Student: Here is a nanobody designed against a CRM domain-containing protein from a Gammaproteobacteria bacterium.

Target: MFKKNAQKKYLRKLGHKLKPVVFIGNSGLSESVLKELFSTINHHELIKIKIKASNRIIRDQIIDEICKKTATQLVTQIGGIALIYKKNPETPKIKLPK

Starting nanobody: QVQLVESGGGLVQAGGSLRLSCVVSGSVSNVFQIGWYRQAPGKQRELVAAILAGDILFYVDSVKGRFTISKDNAKKTVYLQMNSLKPEDTADYFCNLQEGGFDAYSVWGQGTQVTVSS

Co-folded model of the target and the binder:
Amino acid sequence: MFKKNAQKKYLRKLGHKLKPVVFIGNSGLSESVLKELFSTINHHELIKIKIKASNRIIRDQIIDEICKKTATQLVTQIGGIALIYKKNPETPKIKLPK
Amino acid sequence: QVQLVESGGGLVQAGGSLRLSCVVSGSVSNVFQIGWYRQAPGKQRELVAAILAGDILFYVDSVKGRFTISKDNAKKTVYLQMNSLKPEDTADYFCNLQEGGFDAYSVWGQGTQVTVSS
Repeated sequence: MFKKNAQKKYLRKLGHKLKPVVFIGNSGLSESVLKELFSTINHHELIKIKIKASNRIIRDQIIDEICKKTATQLVTQIGGIALIYKKNPETPKIKLPK
Repeated sequence: QVQLVESGGGLVQAGGSLRLSCVVSGSVSNVFQIGWYRQAPGKQRELVAAILAGDILFYVDSVKGRFTISKDNAKKTVYLQMNSLKPEDTADYFCNLQEGGFDAYSVWGQGTQVTVSS
């Protein structure tokens, strides 16, 4: 959960130029996909993911499940592309505005 | 105010076994991972095993098949069962918890020493 709208807006701005780095296809969220998500999130903090699903309802359910299972926050979603965030408390890379 | 207290370390012969315990106290919500790191003298702290959100288990290759991480939610305890111990497993073992999301932070225990003699 984001504590301030300013921080969410800042993350959306940073994320605008990012390209998707994890692609989730028709097989959904396997253990290997989740392990890739954990590693990638922890390394970059802010990542775009692309979800290819048969319809909008299934796609949005997959995005919600990703955030719950990886303990990340959804910053924004445009179609099948989601921007998600988790601070890395040991080696932070993104400095959020107050 | 999450606190982690490790126990179960000690001196053991090569080939032996130990079980480490990490008791978690305080309020925890949105856990990204909880697990064990180790640090040998003069070396960097390395991840050994973790329980990730969604209850996915992770092990570093050098301990796969020998170590098992588990948890008991009722006791708020995370365990590391260490079998077939080798001298290279000698290190301080630290429990670590990372919260997820926006205000994520990391908590470390004080560690428990494991010494494996040949």

How does it sit?

Tutor: Every structure and outcome here is computed, not measured. Numbering runs sequentially along each chain. The binder's Phe32, Leu52 and Ala53 gather around the target's Phe38, while Ile56 rests on the same helix. In CDR3, Gly101 makes backbone hydrogen bonds with target Ala71 and Lys87, and Asp103 pairs with target Lys3.

Student: The first round puts arginine in place of Ala53, which touches target Phe38 and Thr70, and aspartate in place of Phe58, which has no steady contact. What happens to binding?

Tutor: It probably improves, making this the running best. Arg53 keeps both contacts, adds target Lys69 and Ala71, and hydrogen-bonds to the Lys68 backbone. Asp58 just grazes target Lys35. Arginine's reach may help, but the two mutations share the credit.

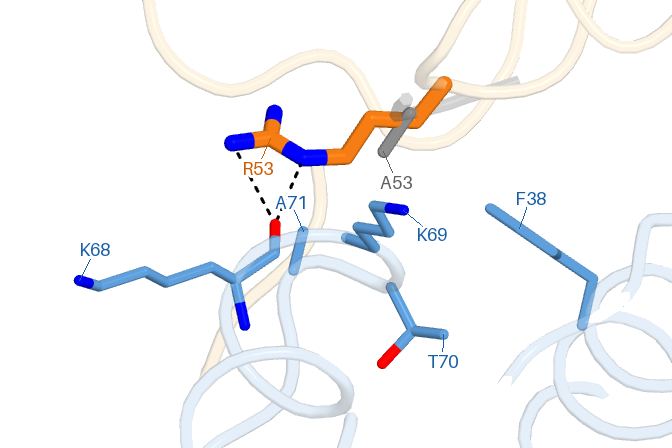
Arginine (orange) in place of Ala53 (gray), with target Phe38 and Lys68 through Ala71 in blue. These views use one predicted model apiece and draw its polar contacts as dashes; some don't hold up in repeat predictions, and the text doesn't count them.

Student: Predict the consequence of proline in place of Glu99, which only brushes target Lys86.

Tutor: Probably much weaker engagement, with no reliable pose. So little contact cannot explain that; proline may distort CDR3.

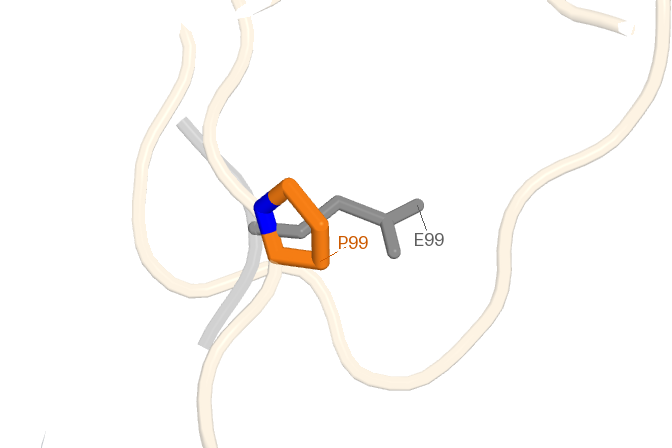
Proline in place of Glu99, with no target residue near enough to draw.

Student: Phe102 lies against target Gln7, Gln73, Tyr85 and Leu96. Isoleucine in its place would impair recognition. True?

Tutor: Not true; predicted recognition improves, and the mutation carries forward. Ile102 touches target Phe2, Gln73 and Tyr85, and Asp103 regains a salt bridge to Lys3 that had lapsed. A compact hydrophobic side chain may fit better here.

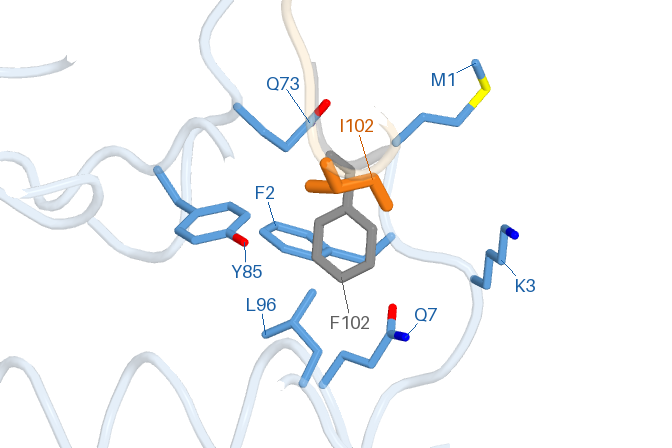
Isoleucine in place of Phe102, near target Phe2, Lys3, Gln73 and Tyr85.

Student: Gly100 grazes target Ala71 and Lys86, and Asp103 has that salt bridge. Do tyrosine in place of Gly100 and phenylalanine in place of Asp103 make the binder less effective?

Tutor: Yes, far less by prediction, and no convincing pose emerges. Crowding, the lost charge, or both could be responsible.

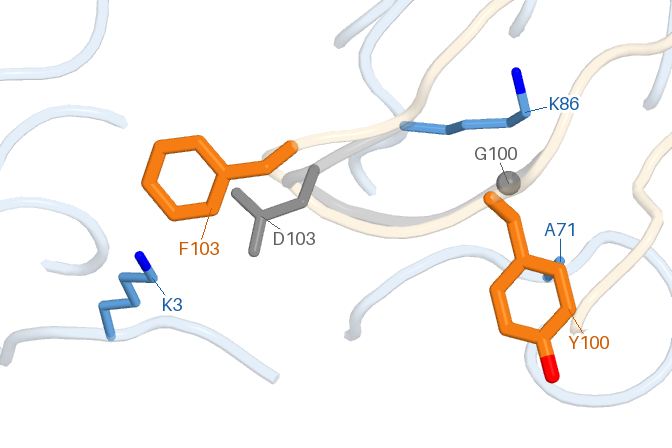
Tyrosine in place of Gly100 and phenylalanine in place of Asp103, near target Lys3, Ala71 and Lys86.

Student: Phe32 now nestles among target Phe38, Ile41, Asn42, Thr70 and Lys86. How does leucine in its place affect the bound state?

Tutor: The modelled complex is strongly destabilised, its pose uncertain. Leucine is hydrophobic too, but may not fill the space as a flat ring does.

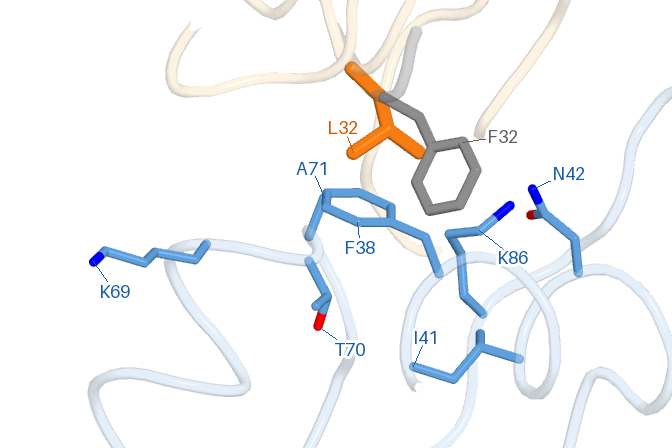
Leucine in place of Phe32, among target Phe38, Ile41, Asn42, Thr70 and Lys86.

Student: What would you anticipate from asparagine in place of Ile102, which touches target Phe2, Gln73 and Tyr85?

Tutor: A steep predicted decline, without a trustworthy pose. Asparagine is similar in size but polar, and presumably suits those aromatic neighbours poorly.

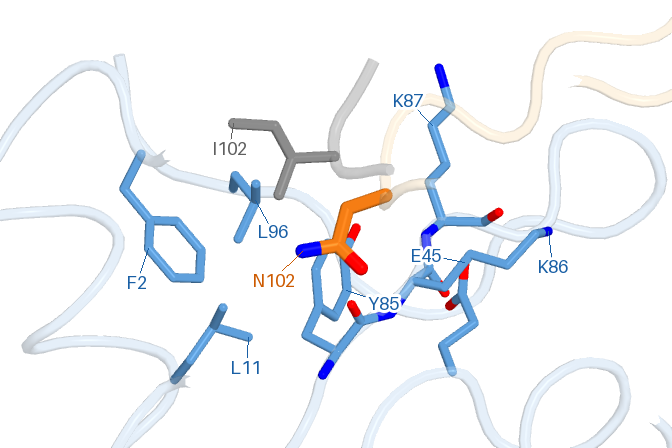
Asparagine in place of Ile102, overlaid on the earlier pose near target Phe2 and Tyr85.

Student: What happens with histidine in place of Phe32, in the pocket by target Phe38 and Ile41?

Tutor: Binding probably deteriorates sharply, and the pose is unresolved. A ring alone seems insufficient when it is smaller and more polar.

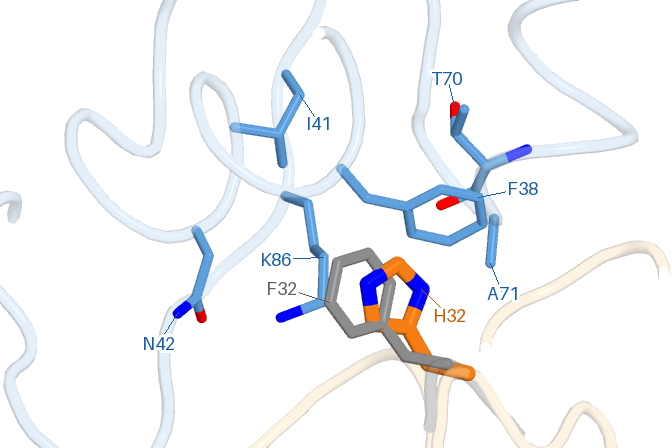
Histidine in place of Phe32, overlaid on the earlier pose near target Phe38, Ile41 and Asn42.

Student: Predict the effect of glutamate in place of Asp58, which grazes target Lys35.

Tutor: Probably far weaker engagement, with no dependable pose. The charge is unchanged, and the contacts do not explain this result.

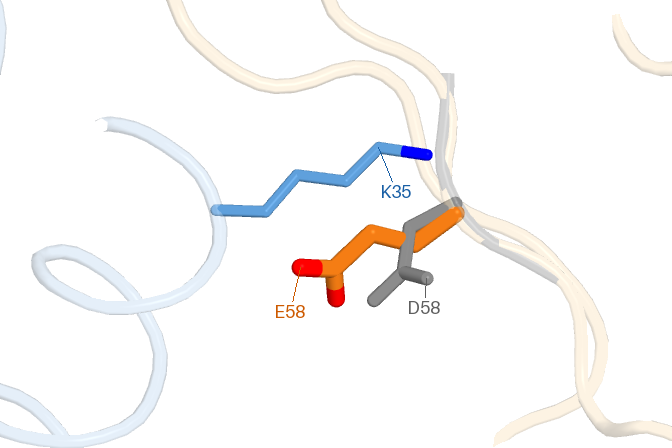
Glutamate in place of Asp58, overlaid on the earlier pose beside target Lys35.

Student: Serine in place of Asp58, again beside target Lys35, would impair recognition. True?

Tutor: Not true; predicted recognition stays about steady, and the running best keeps aspartate. Ser58 makes no lasting contact, so the charge looks dispensable. Shortness may matter more.

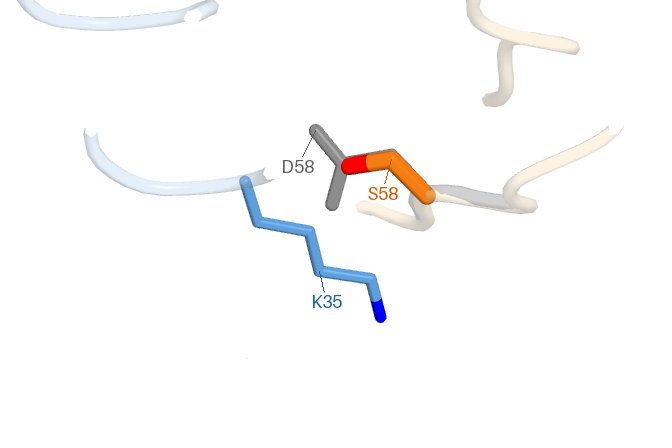
Serine in place of Asp58, near target Lys35.

Student: Glu99 brushes target Lys86, and Gly101 bonds to the backbone of Ala71 and Lys87. Do tyrosine in place of Glu99 and proline in place of Gly101 make the binder less effective?

Tutor: Yes, much less in the prediction, which settles on no pose. Proline lacks a backbone NH to donate, though the tyrosine may also contribute.

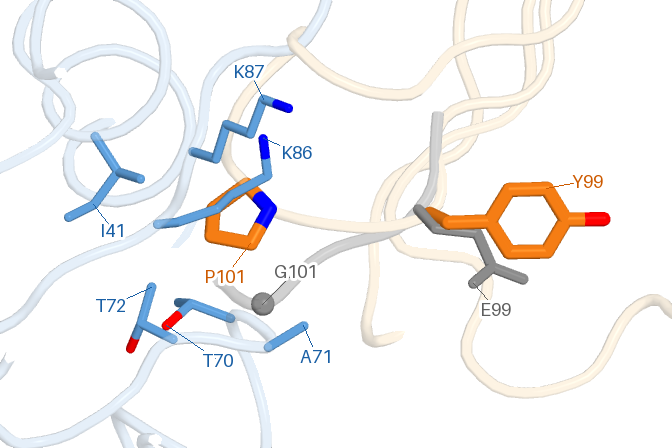
Tyrosine in place of Glu99 and proline in place of Gly101, overlaid on the earlier pose near target Ala71, Lys86 and Lys87.

Student: Ile102 meets target Phe2, Gln73 and Tyr85, while Ser106 touches Pro89 and hydrogen-bonds to Glu90. How do phenylalanine in place of Ile102 and arginine in place of Ser106 affect the bound state?

Tutor: It is greatly destabilised in the model, with no clear pose. The design from the first round holds its pose with Phe102, which implicates Arg106. It may be too bulky, despite the nearby acid.

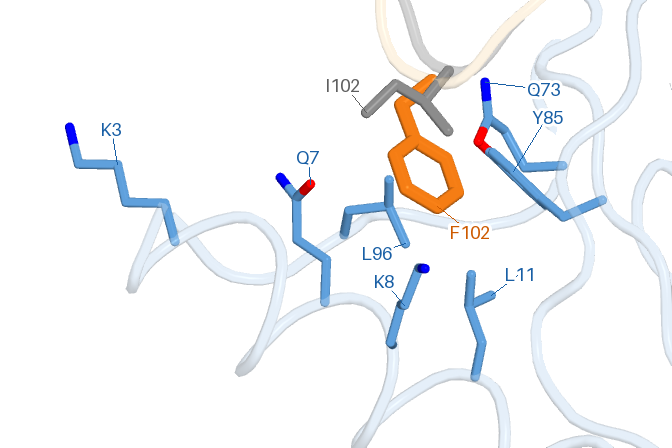
Phenylalanine in place of Ile102, near target Gln7, Gln73, Tyr85 and Leu96.

Student: What would you anticipate from lysine in place of Gly101, the backbone partner of target Ala71 and Lys87?

Tutor: A large predicted decline, leaving the pose in doubt. Such close backbone pairing may leave no room for a side chain.

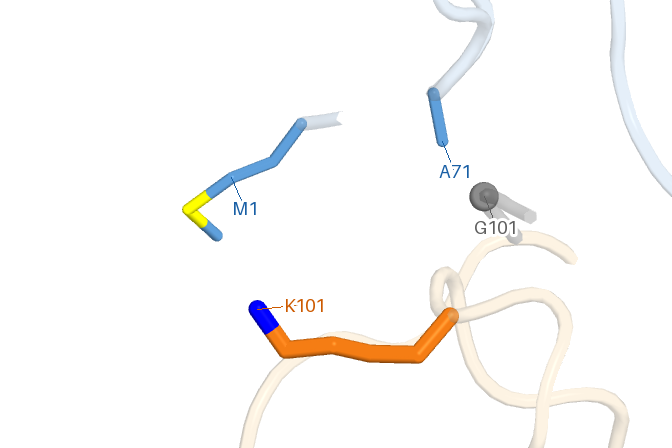
Lysine in place of Gly101, overlaid on the earlier pose near target Met1 and Ala71.

Student: What happens with isoleucine in place of Gly100, which lightly touches target Ala71 and Lys86?

Tutor: Binding probably deteriorates badly, with no credible pose. The loop may need glycine's small size or its freedom to bend.

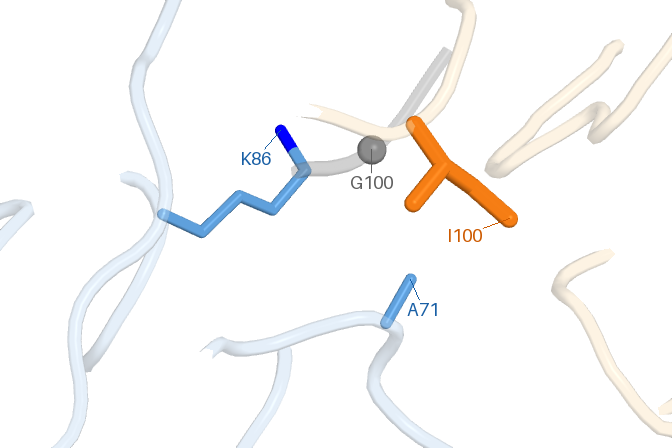
Isoleucine in place of Gly100, near target Ala71 and Lys86.

Student: Asn30 grazes target Ala71, and Ala104 rests on Lys87 and Pro89. Predict the consequence of isoleucine in place of Asn30 with glutamine in place of Ala104.

Tutor: Probably much weaker engagement, and no firm pose. Glutamine might crowd the target's loop, but neither mutation appears alone.

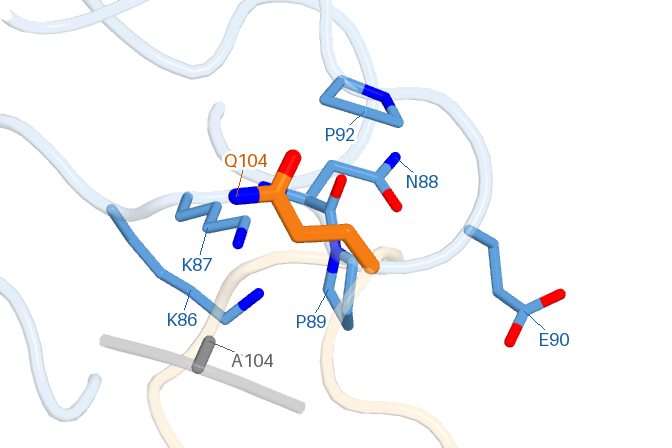
Glutamine in place of Ala104, overlaid on the earlier pose near target Lys87 and Pro89.

Student: Asp58 skims target Lys35, and Gly101 pairs with Ala71 and Lys87. Glutamate in place of Asp58 plus tyrosine in place of Gly101 would impair recognition. True?

Tutor: True, predicted recognition suffers severely and the pose is unclear. Glu58 does that by itself, so this says little about tyrosine.

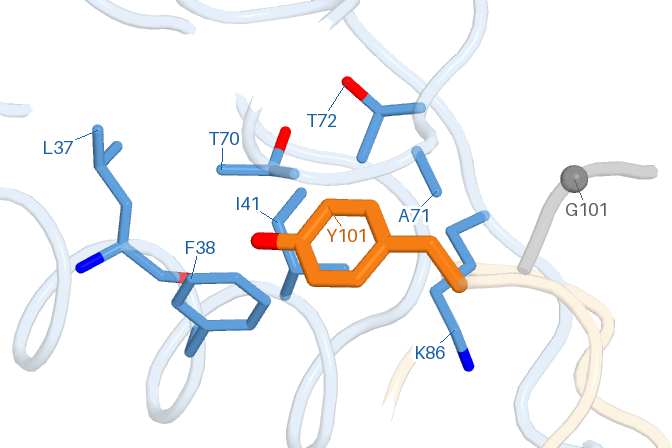
Tyrosine in place of Gly101, overlaid on the earlier pose near target Ile41, Thr70, Ala71 and Lys86.

Student: Does methionine in place of Phe32, which touches target Phe38, Ile41, Asn42, Thr70 and Lys86, make the binder less effective?

Tutor: Yes, it is predicted to be far less effective. A pose survives, but Met32 keeps only Phe38 and Lys86. The binder's Arg53 also loses Thr70, and its Gln98 loses Pro89, suggesting that the ring helps seat the wider interface.

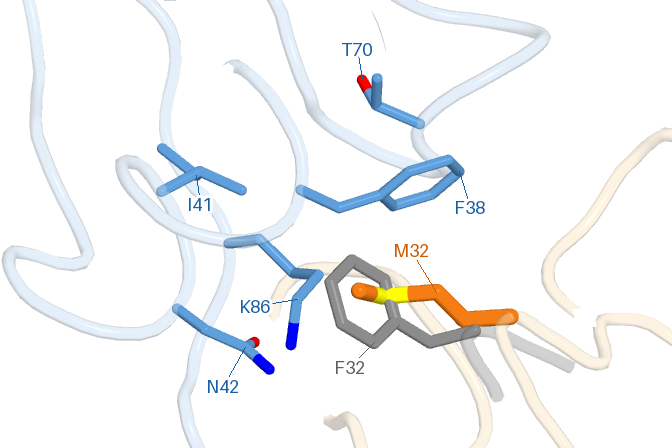
Methionine in place of Phe32, among target Phe38, Ile41, Asn42, Thr70 and Lys86.

Student: Phe32 occupies that pocket, and Ile56 lies on target Glu31, Leu34 and Lys35. How do tyrosine in place of Phe32 and histidine in place of Ile56 affect the bound state?

Tutor: The computed complex is heavily destabilised and lacks a reliable pose. Both add polarity where hydrophobic side chains sat, so either could be the cause.

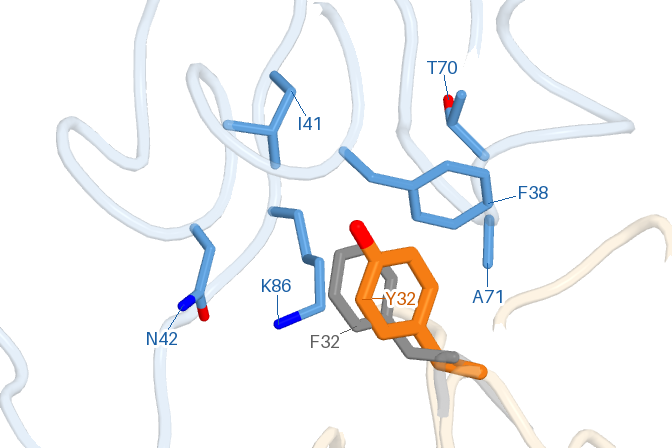
Tyrosine in place of Phe32, overlaid on the earlier pose near target Phe38, Ile41 and Asn42.

Student: What would you anticipate from arginine in place of Tyr105, which just brushes target Pro89?

Tutor: A predicted improvement, so this becomes the running best. Arg105 also only brushes Pro89, leaving the gain unexplained by contacts.

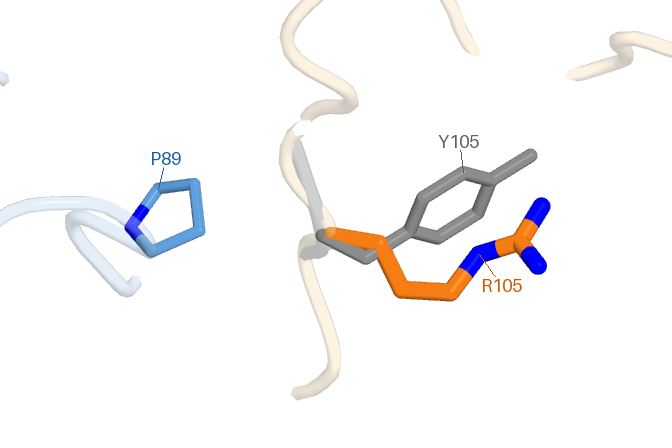
Arginine in place of Tyr105, beside target Pro89.

Student: Which design comes out best overall?

Tutor: That one, carrying Arg53, Asp58, Ile102 and Arg105. Its modelled interface is confident, and its predicted binding is far better than the starting design's.

Final nanobody: QVQLVESGGGLVQAGGSLRLSCVVSGSVSNVFQIGWYRQAPGKQRELVAAILRGDILDYVDSVKGRFTISKDNAKKTVYLQMNSLKPEDTADYFCNLQEGGIDARSVWGQGTQVTVSS

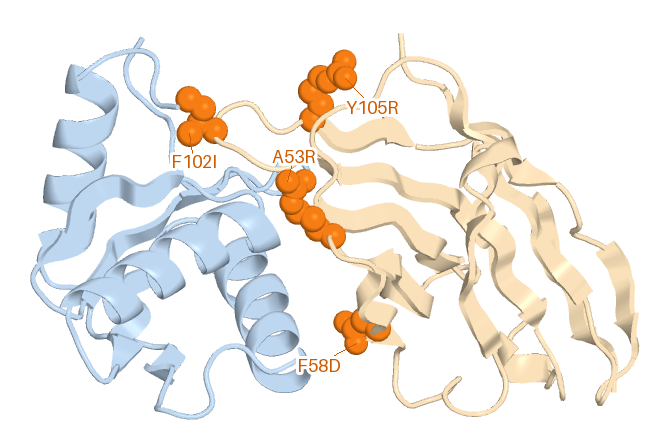
The final complex, with the target pale blue, the binder pale orange and the mutated side chains as orange spheres.

Student: So what does this target want from a binder?

Tutor: The predictions favor phenylalanine at binder position 32, in the pocket by target Phe38 and Ile41, and a compact hydrophobic residue at 102 against target Phe2 and Tyr85. They favor glycines at 100 and 101, where the loop runs close enough for backbone pairing. Arginine at 53 with a short residue at 58 fares well, as does arginine at 105.

The best model also keeps Ile56 on the target's helix, Asp103 paired with target Lys3, Ala104 against Pro89, and Ser106 and Trp108 hydrogen-bonded to Glu90, though their separate contributions are uncertain.

The predictions argue against leucine, histidine or methionine at 32, asparagine at 102, glutamate at 58, proline at 99, and bulk at 100, 101 or 106. Even a position that hardly touches the target may tolerate little change.